The target is the polyhydroxyalkanoic acid system protein from an Acidobacteriota bacterium.

Target sequence: MRIAVPHNTTKTKAHQVVDRKAQQLLGQFGDKADDVEHDWRGDTLYFKGKARGMSVGGTLEVTDAAVVIDVKLPLLAKPFESRIRQTVERELESLFKTA

Starting binder: NEEEEELEKEKKEIEKNEDFKNLIKKLESSPDADQFIDLLMEDDKGPEPVINFLKKLGVSEDTAKIFYKAFKESAKLFKDFQAALEDPAEDQ

In silico complex, binder last:
């Protein structure tokens, strides 16, 4: 599953916004997940974790123009792909909206 | 923990099952895939609507009960993920 959302700001600012959201998500979701790892290598966040017997992993790359997420879903999560995409796209668009 | 290890074993076995792989392919091409997710997300109607949906796609009743349990855990995880992503701070 690949998601791309324009950030309409600088790469450095977008990186900071994403990192802050990732830390908040980890704080909210950490009780429900095991073996959570996330590491930045440059402007690419590598992440993985386990929850409810499922393993999920992927990357989030901050480019000059967009945030690009690439996630490999296990087969049991594949039917939810459209709902996951919508939820993530909506949240990222909200994070980068200049109101 | 002991429950998480049992869930992981069950899900690995299900995902290797050829009937399950075929079911996923059918769902990806089905115009009713959103209905399936809606049925899974409902907490108060019991398992029968989901089991009947799976049986319509060619899954035996016994196999459908097994798949239902696994898909229900996926639905719970998605609900938790959605709530965590859309709420930037813990409520009390």
């Amino acid at each position: 599953m690949r998601i791309a959302v324009p950030h309409n700001t600088t790469k450095t600012k977008a990186h900071q916004v994403v990192d802050r959201k990732a830390q908040q998500l980890l704080g909210q979701f950490g009780d429900k997940a095991d073996d959570v790892e996330h590491d930045w290598r440059g402007d690419t966040l590598y992440f993985k974790g386990k929850a409810r017997g499922m393993s999920v992993g992927g990357t989030l790359e901050v480019t000059d123009a967009a945030v690009v997420i690439d996630v490999k879903l296990p087969l049991l999560a594949k039917p939810f792909e459209s709902r996951i995409r919508q939820t993530v796209e909506r949240e990222l668009e909200s994070l980068f909206k200049t109101a | 923990n002991e429950e998480e290890e049992e869930l992981e074993k069950e899900k690995k076995e299900i995902e290797k099952n050829e009937d399950f792989k075929n079911l996923i392919k059918k769902l990806e091409s089905s115009p009713d895939a959103d209905q399936f997710i809606d049925l899974l997300m409902e907490d108060d109607k019991g398992p029968e609507p989901v089991i009947n949906f799976l049986k319509k796609l060619g899954v035996s009743e016994d196999t459908a009960k097994i798949f239902y349990k696994a898909f229900k855990e996926s639905a719970k995880l998605f609900k938790d993920f959605q709530a965590a992503l859309e709420d930037p701070a813990e409520d009390q």

All structures and binding effects described here are predicted by computation, not measured in a laboratory.

## Mutant 1

In the binder, I24 (helix 2) rests against target L75 and P79, and F71 (helix 5) against target L76 and P79. What does I24F/F71Y do?

Prediction: The modelled interaction gets weaker. Y71 keeps both partners, while F24 trades target P79 for K78. This nonpolar patch may have little room for extra bulk or a hydroxyl.

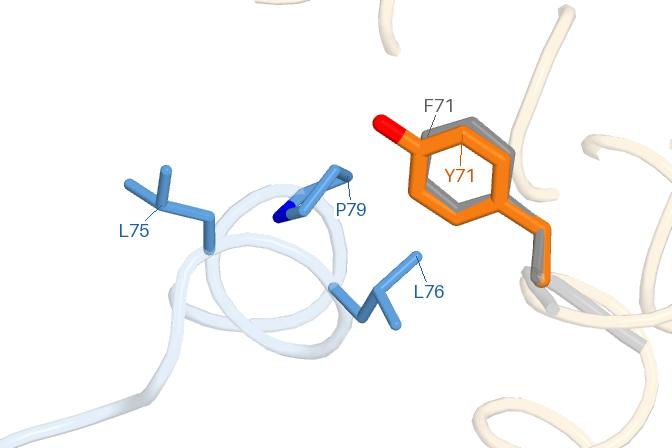
F71Y beside target L75, L76 and P79, with the old side chain gray, the new one orange and target residues blue. The close-ups each come from a single predicted structure, whose polar contacts are dashed; the discussion ignores those that don't recur across predictions.

## Mutant 2

Binder F20 covers target L75 and L76, while binder L77 touches target F29, A51 and M54. How does F20Y/L77V fare?

Prediction: It scores below the parent sequence, still the starting binder. Y20 adds backbone hydrogen bonds to both leucines, but V77 loses target F29 and binder D80 loses its salt bridge to target R52. Those losses may outweigh the new bonds.

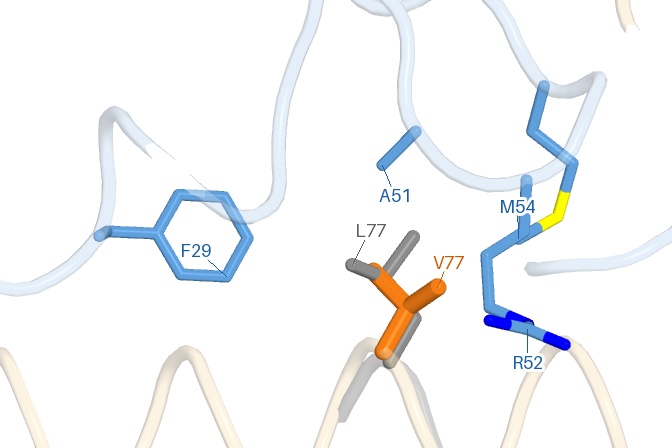
L77V with target F29, A51, R52 and M54.

## Mutant 3

Binder F36 grazes target P79, and binder A75 sits against target F80. What follows from F36V/A75H?

Prediction: Expected affinity falls sharply. V36 makes no lasting contact, H75 still meets F80, and the binder shifts, losing helix 1 contacts with target K50 and R52. Histidine may be too large for alanine's place.

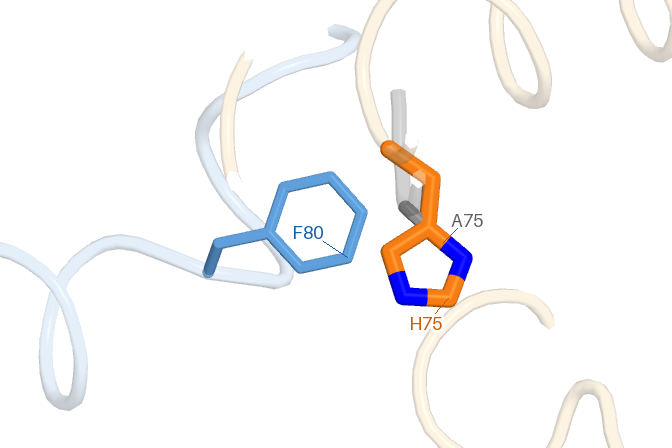
A75H with target F80.

## Mutant 4

Consider binder F36 and F71 again, both near target P79. What about F36W/F71E?

Prediction: The modelled interaction gets much weaker. W36 now lies against P79, but E71 loses it and retains only target L76. A carboxylate is probably costly on so hydrophobic a surface.

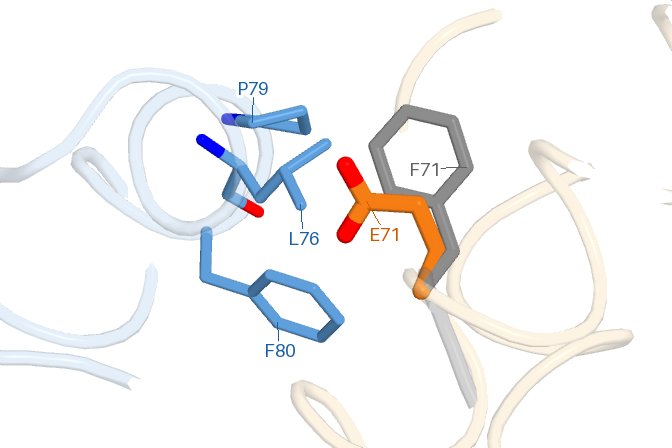
F71E with target L76, P79 and F80.

## Mutant 5

Binder E28 forms a salt bridge with target K78, and binder P88, in a loop, brushes target Q24. Does E28M/P88R matter?

Prediction: It scores about level with the parent sequence, which stays. M28 leans on K78, and R88 only skims target Q28. The salt bridge seems replaceable.

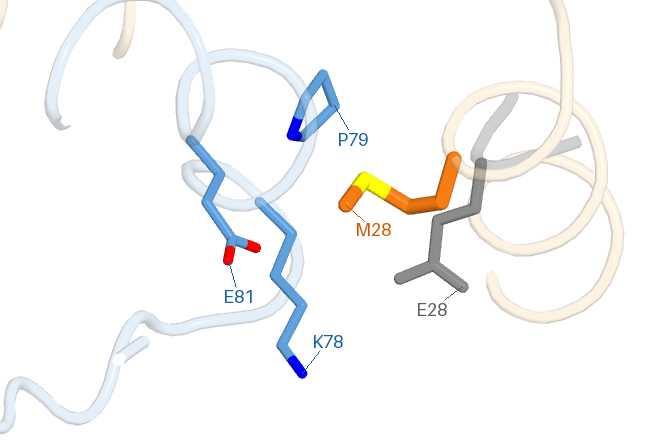
E28M with target K78, P79 and E81.

## Mutant 6

Binder K11, in helix 1, touches target G53 and L76. Binder S74 lies against target M54 and F80 and hydrogen-bonds to the L76 backbone. What does K11T/S74A bring?

Prediction: This pair is expected to enhance affinity and becomes the parent sequence. T11 hydrogen-bonds to the G53 backbone, and A74 nestles among M54, L76 and F80. A methyl group plausibly suits that oily site better than serine does, though either mutation could be responsible.

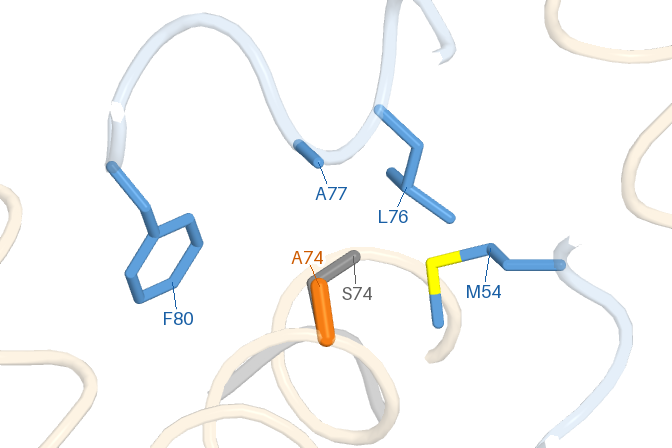
S74A with target M54, L76, A77 and F80.

## Mutant 7

Binder D38 pairs with target R83, binder F78 contacts target F80, R83 and I84, and binder A84 meets target F29. How does D38Y/F78Q/A84N compare?

Prediction: It scores far below the parent sequence. N84 keeps F29, but Q78 retains only F80, and both binder D34 and position 38 lose their salt bridges to R83. Losing aromatic packing and charge pairing together probably explains the drop.

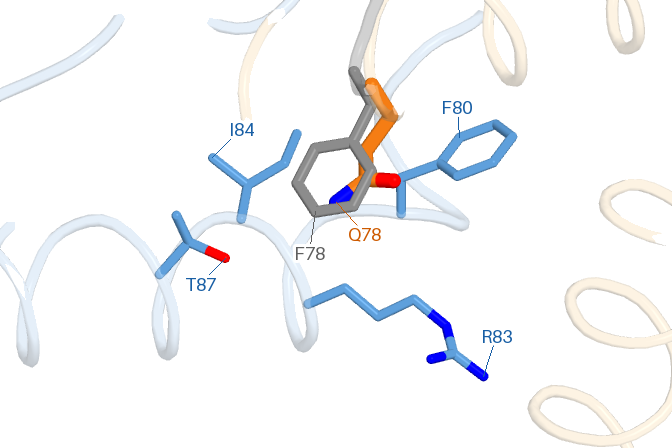
F78Q with target F80, R83, I84 and T87.

## Mutant 8

Binder L7 touches target R52, and binder L85 lies on target T87, V88 and E91. With F78 also changing, what does L7V/F78E/L85M do?

Prediction: A large loss of affinity is expected. V7 hardly reaches R52, M85 exchanges target V88 for L25, and E78 keeps only target F80. Like glutamine before it, glutamate seems a poor substitute for the ring at 78.

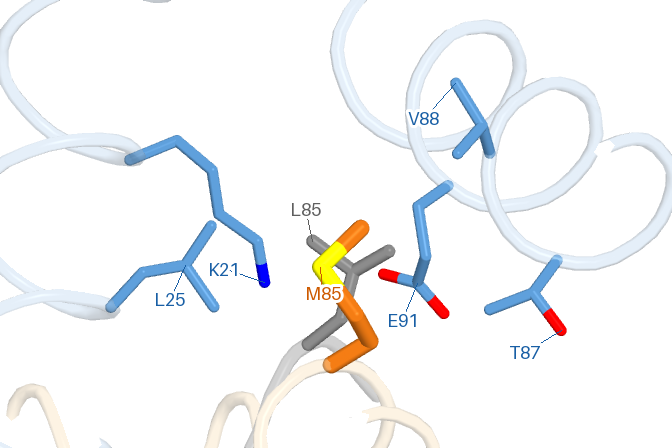
L85M with target K21, L25, T87, V88 and E91.

## Mutant 9

Binder L7 rests on target R52, binder M41 is just within reach of target F80, and binder F81 contacts target F29 and V88. What happens with L7Y/M41K/F81E?

Prediction: The modelled interaction weakens greatly, and the binder moves. Y7 makes only glancing contact, K41 approaches the like charge of target R83, and E81 leaves both hydrophobic partners for target T87. Repulsion and lost packing may both contribute.

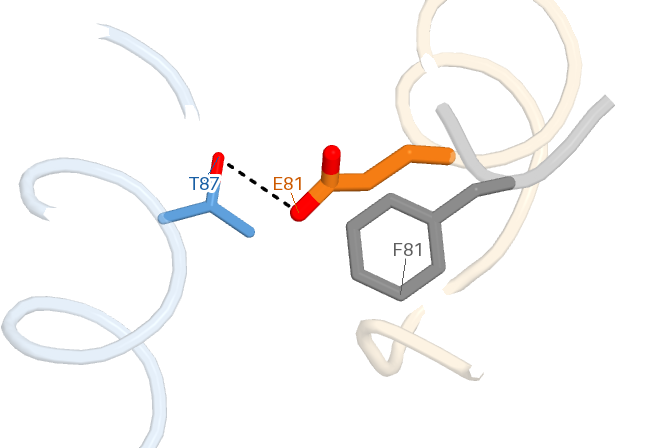
F81E with target T87, the old binder overlaid on the new pose.

## Mutant 10

Binder L40 and A75 both contact target F80, with binder F36 just touching target P79. Where does F36M/L40Y/A75Q land?

Prediction: It scores below the parent sequence. Q75 stays on F80, but neither M36 nor Y40 holds the target, and binder D34 loses its bonds to target R83. Larger residues may crowd the area around F80.

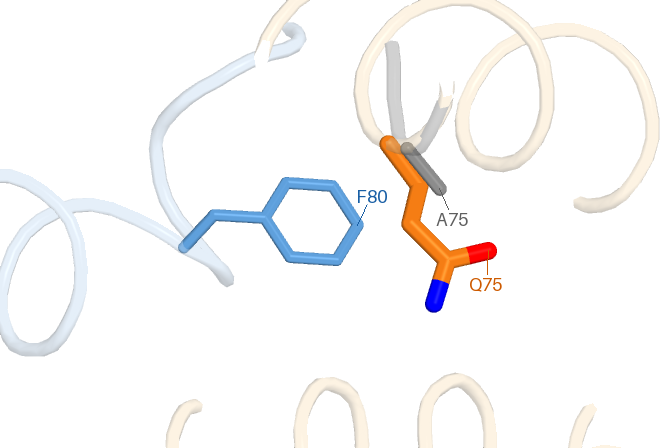
A75Q with target F80.

## Mutant 11

Binder I37 spans target P79, F80 and R83, binder A75 adjoins F80, and binder L54 has no stable target contact. What is the effect of I37L/L54I/A75G?

Prediction: These mutations are expected to reduce affinity. L37 keeps all three partners and I54 gains none, while G75 nearly loses F80. Glycine removes a packing methyl and may also loosen helix 5.

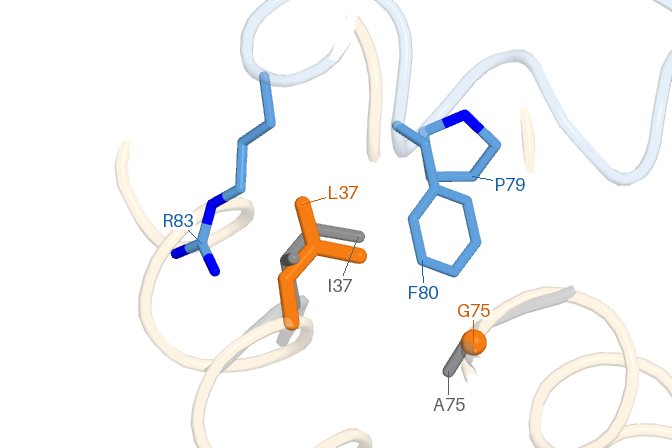
I37L and A75G with target P79, F80 and R83.

## Mutant 12

Binder F20 covers target L75 and L76, and binder Q82 hydrogen-bonds to target T87. With I37 changed again, how does F20A/I37L/Q82E do?

Prediction: The modelled interaction becomes far weaker. L37 again preserves its contacts, but A20 reaches neither leucine and E82 loses the hydrogen bond. Uncovering the leucines is a likely cost.

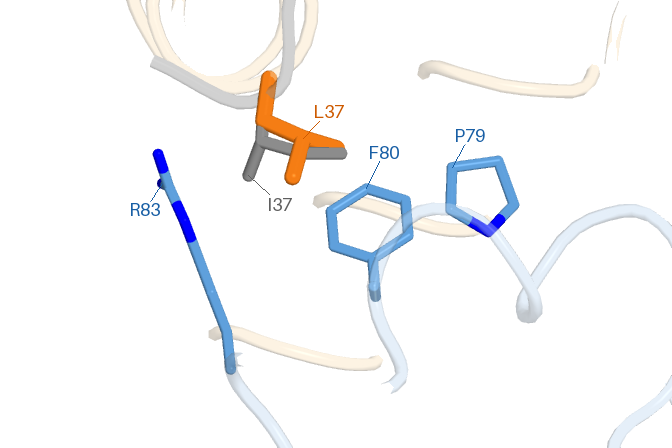
I37L with target P79, F80 and R83.

## Mutant 13

Binder E73 and E86 form salt bridges with target R52 and R90, respectively. Adding a mutation at F20, by the target's two leucines, what does F20Y/E73D/E86K give?

Prediction: It scores well below the parent sequence, by a wide margin. Y20 hydrogen-bonds to the target L75 backbone and D73 keeps its bridge, but K86 loses R90 and binder D80 loses R52. Reversing the charge near an arginine may hurt, and Y20 again accompanies the loss of the D80 bridge.

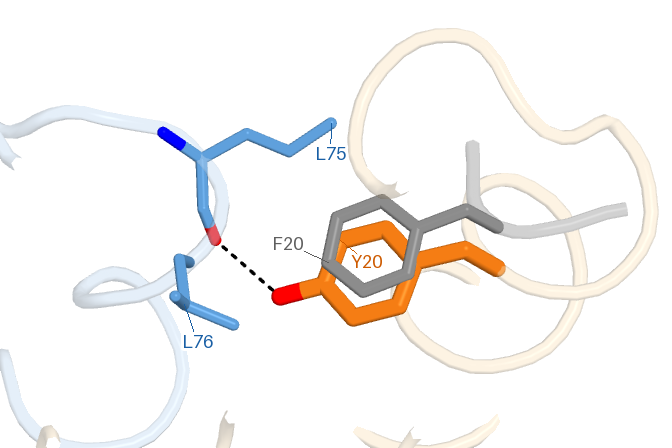
F20Y with target L75 and L76.

## Mutant 14

Binder A75 meets target F80, and binder L85 meets target T87, V88 and E91. What does A75S/L85F change?

Prediction: Expected affinity goes down. S75 still touches F80, and F85 even adds target L25, so the contacts offer no clear explanation. No mutant replacing A75 has matched its parent sequence, though each carries other mutations.

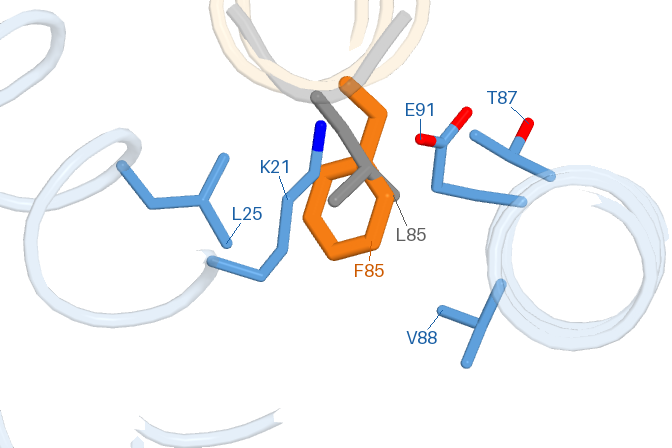
L85F with target K21, L25, T87, V88 and E91.

## Mutant 15

Binder L77 sits among target F29, A51, R52 and M54, and binder Q82 bonds to target T87. How does L77F/Q82R compare?

Prediction: The modelled interaction is essentially unchanged, and the parent sequence is kept. F77 retains all four partners, and R82 rests on T87 without the hydrogen bond. Position 77 apparently has room for a ring.

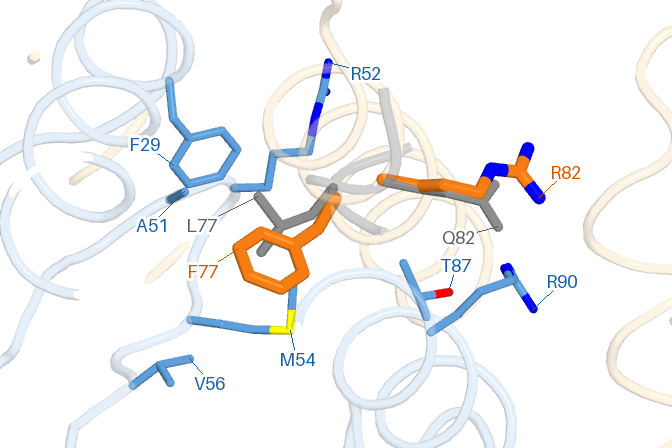
L77F and Q82R with target F29, A51, R52, M54, V56, T87 and R90.

## Mutant 16

Binder E8 forms a salt bridge with target K50, binder L85 lies on target T87, V88 and E91, and binder E90, in the terminal loop, has no lasting contact. What comes of E8L/L85M/E90I?

Prediction: The modelled interaction gets stronger, making this the parent sequence. L8 lies across target K50, G53 and M54. M85 adds packing with target K21 and L25, and I90 reaches target K21 and Q24. Broader nonpolar contact at both ends probably helps, but no single mutation can be credited, and L85M also appears in the much lower-scoring mutant 8.

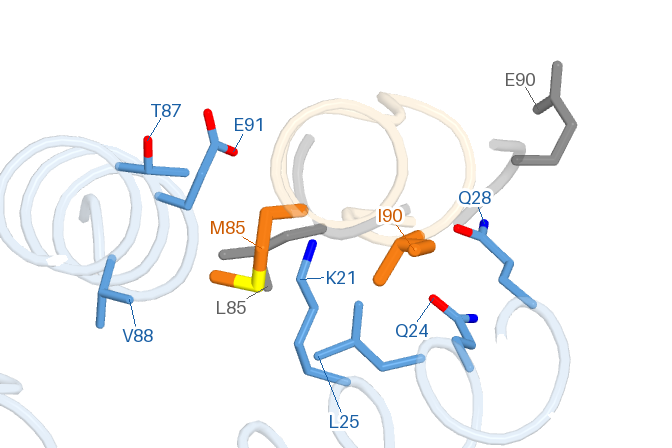
L85M and E90I with target K21, Q24, L25, Q28, T87, V88 and E91.

## Mutant 17

Binder I14 has no stable target contact, binder I37 spans target P79, F80 and R83, and binder A84 skims target Q28 and F29. What does I14L/I37N/A84I do?

Prediction: It is expected to reduce affinity greatly. L14 grazes target L76, N37 adds a hydrogen bond to the P79 backbone, and I84 presses on Q28 and F29, while binder F81 loses target V88. A polar residue at 37 may fit poorly, or I84 may displace its neighbors.

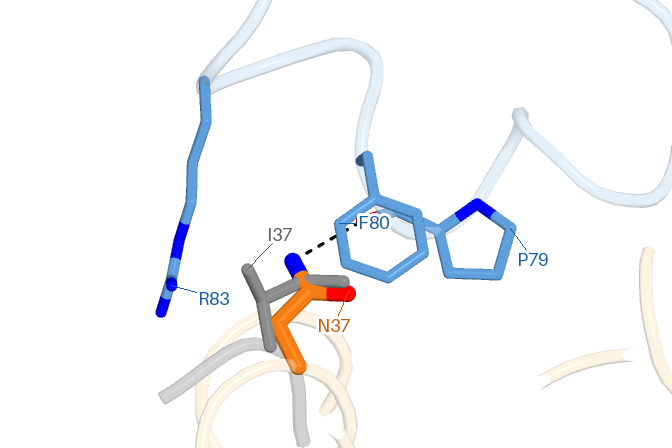
I37N with target P79, F80 and R83.

## What the target wants

The best design is mutant 16, which carries E8L/K11T/S74A/L85M/E90I relative to the start.

Final binder: NEEEEELLKETKEIEKNEDFKNLIKKLESSPDADQFIDLLMEDDKGPEPVINFLKKLGVSEDTAKIFYKAFKEAAKLFKDFQAAMEDPAIDQ

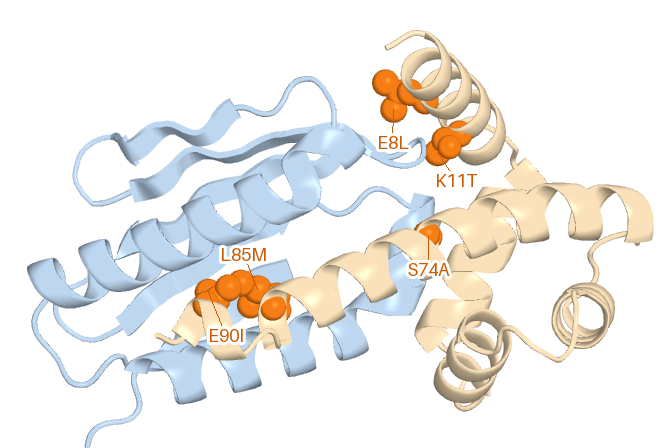
The final complex, with the target pale blue, the binder pale orange and side chains that differ from the start as orange spheres.

Because mutations come in groups, preferences at single positions are inferences. The predictions favor hydrophobic cover for target L75, L76, P79 and F80, supplied by binder F20, I24, I37, L40, F71 and F78, with small alanines at 74 and 75. Binder F81 and a leucine or phenylalanine at 77 extend that cover to target F29. At the edges, they favor binder T11 against the target G53 backbone and nonpolar side chains at 8, 85 and 90.

They also favor keeping acidic partners for the target's arginines: binder D34 and D38 for R83, E73 and D80 for R52, and E86 for R90. The salt bridges to target K50 and K78 appear dispensable. They disfavor polar or charged replacements at binder 37, 71, 78 and 81, any tested change at 20 or 75, and lysines near the target's arginines.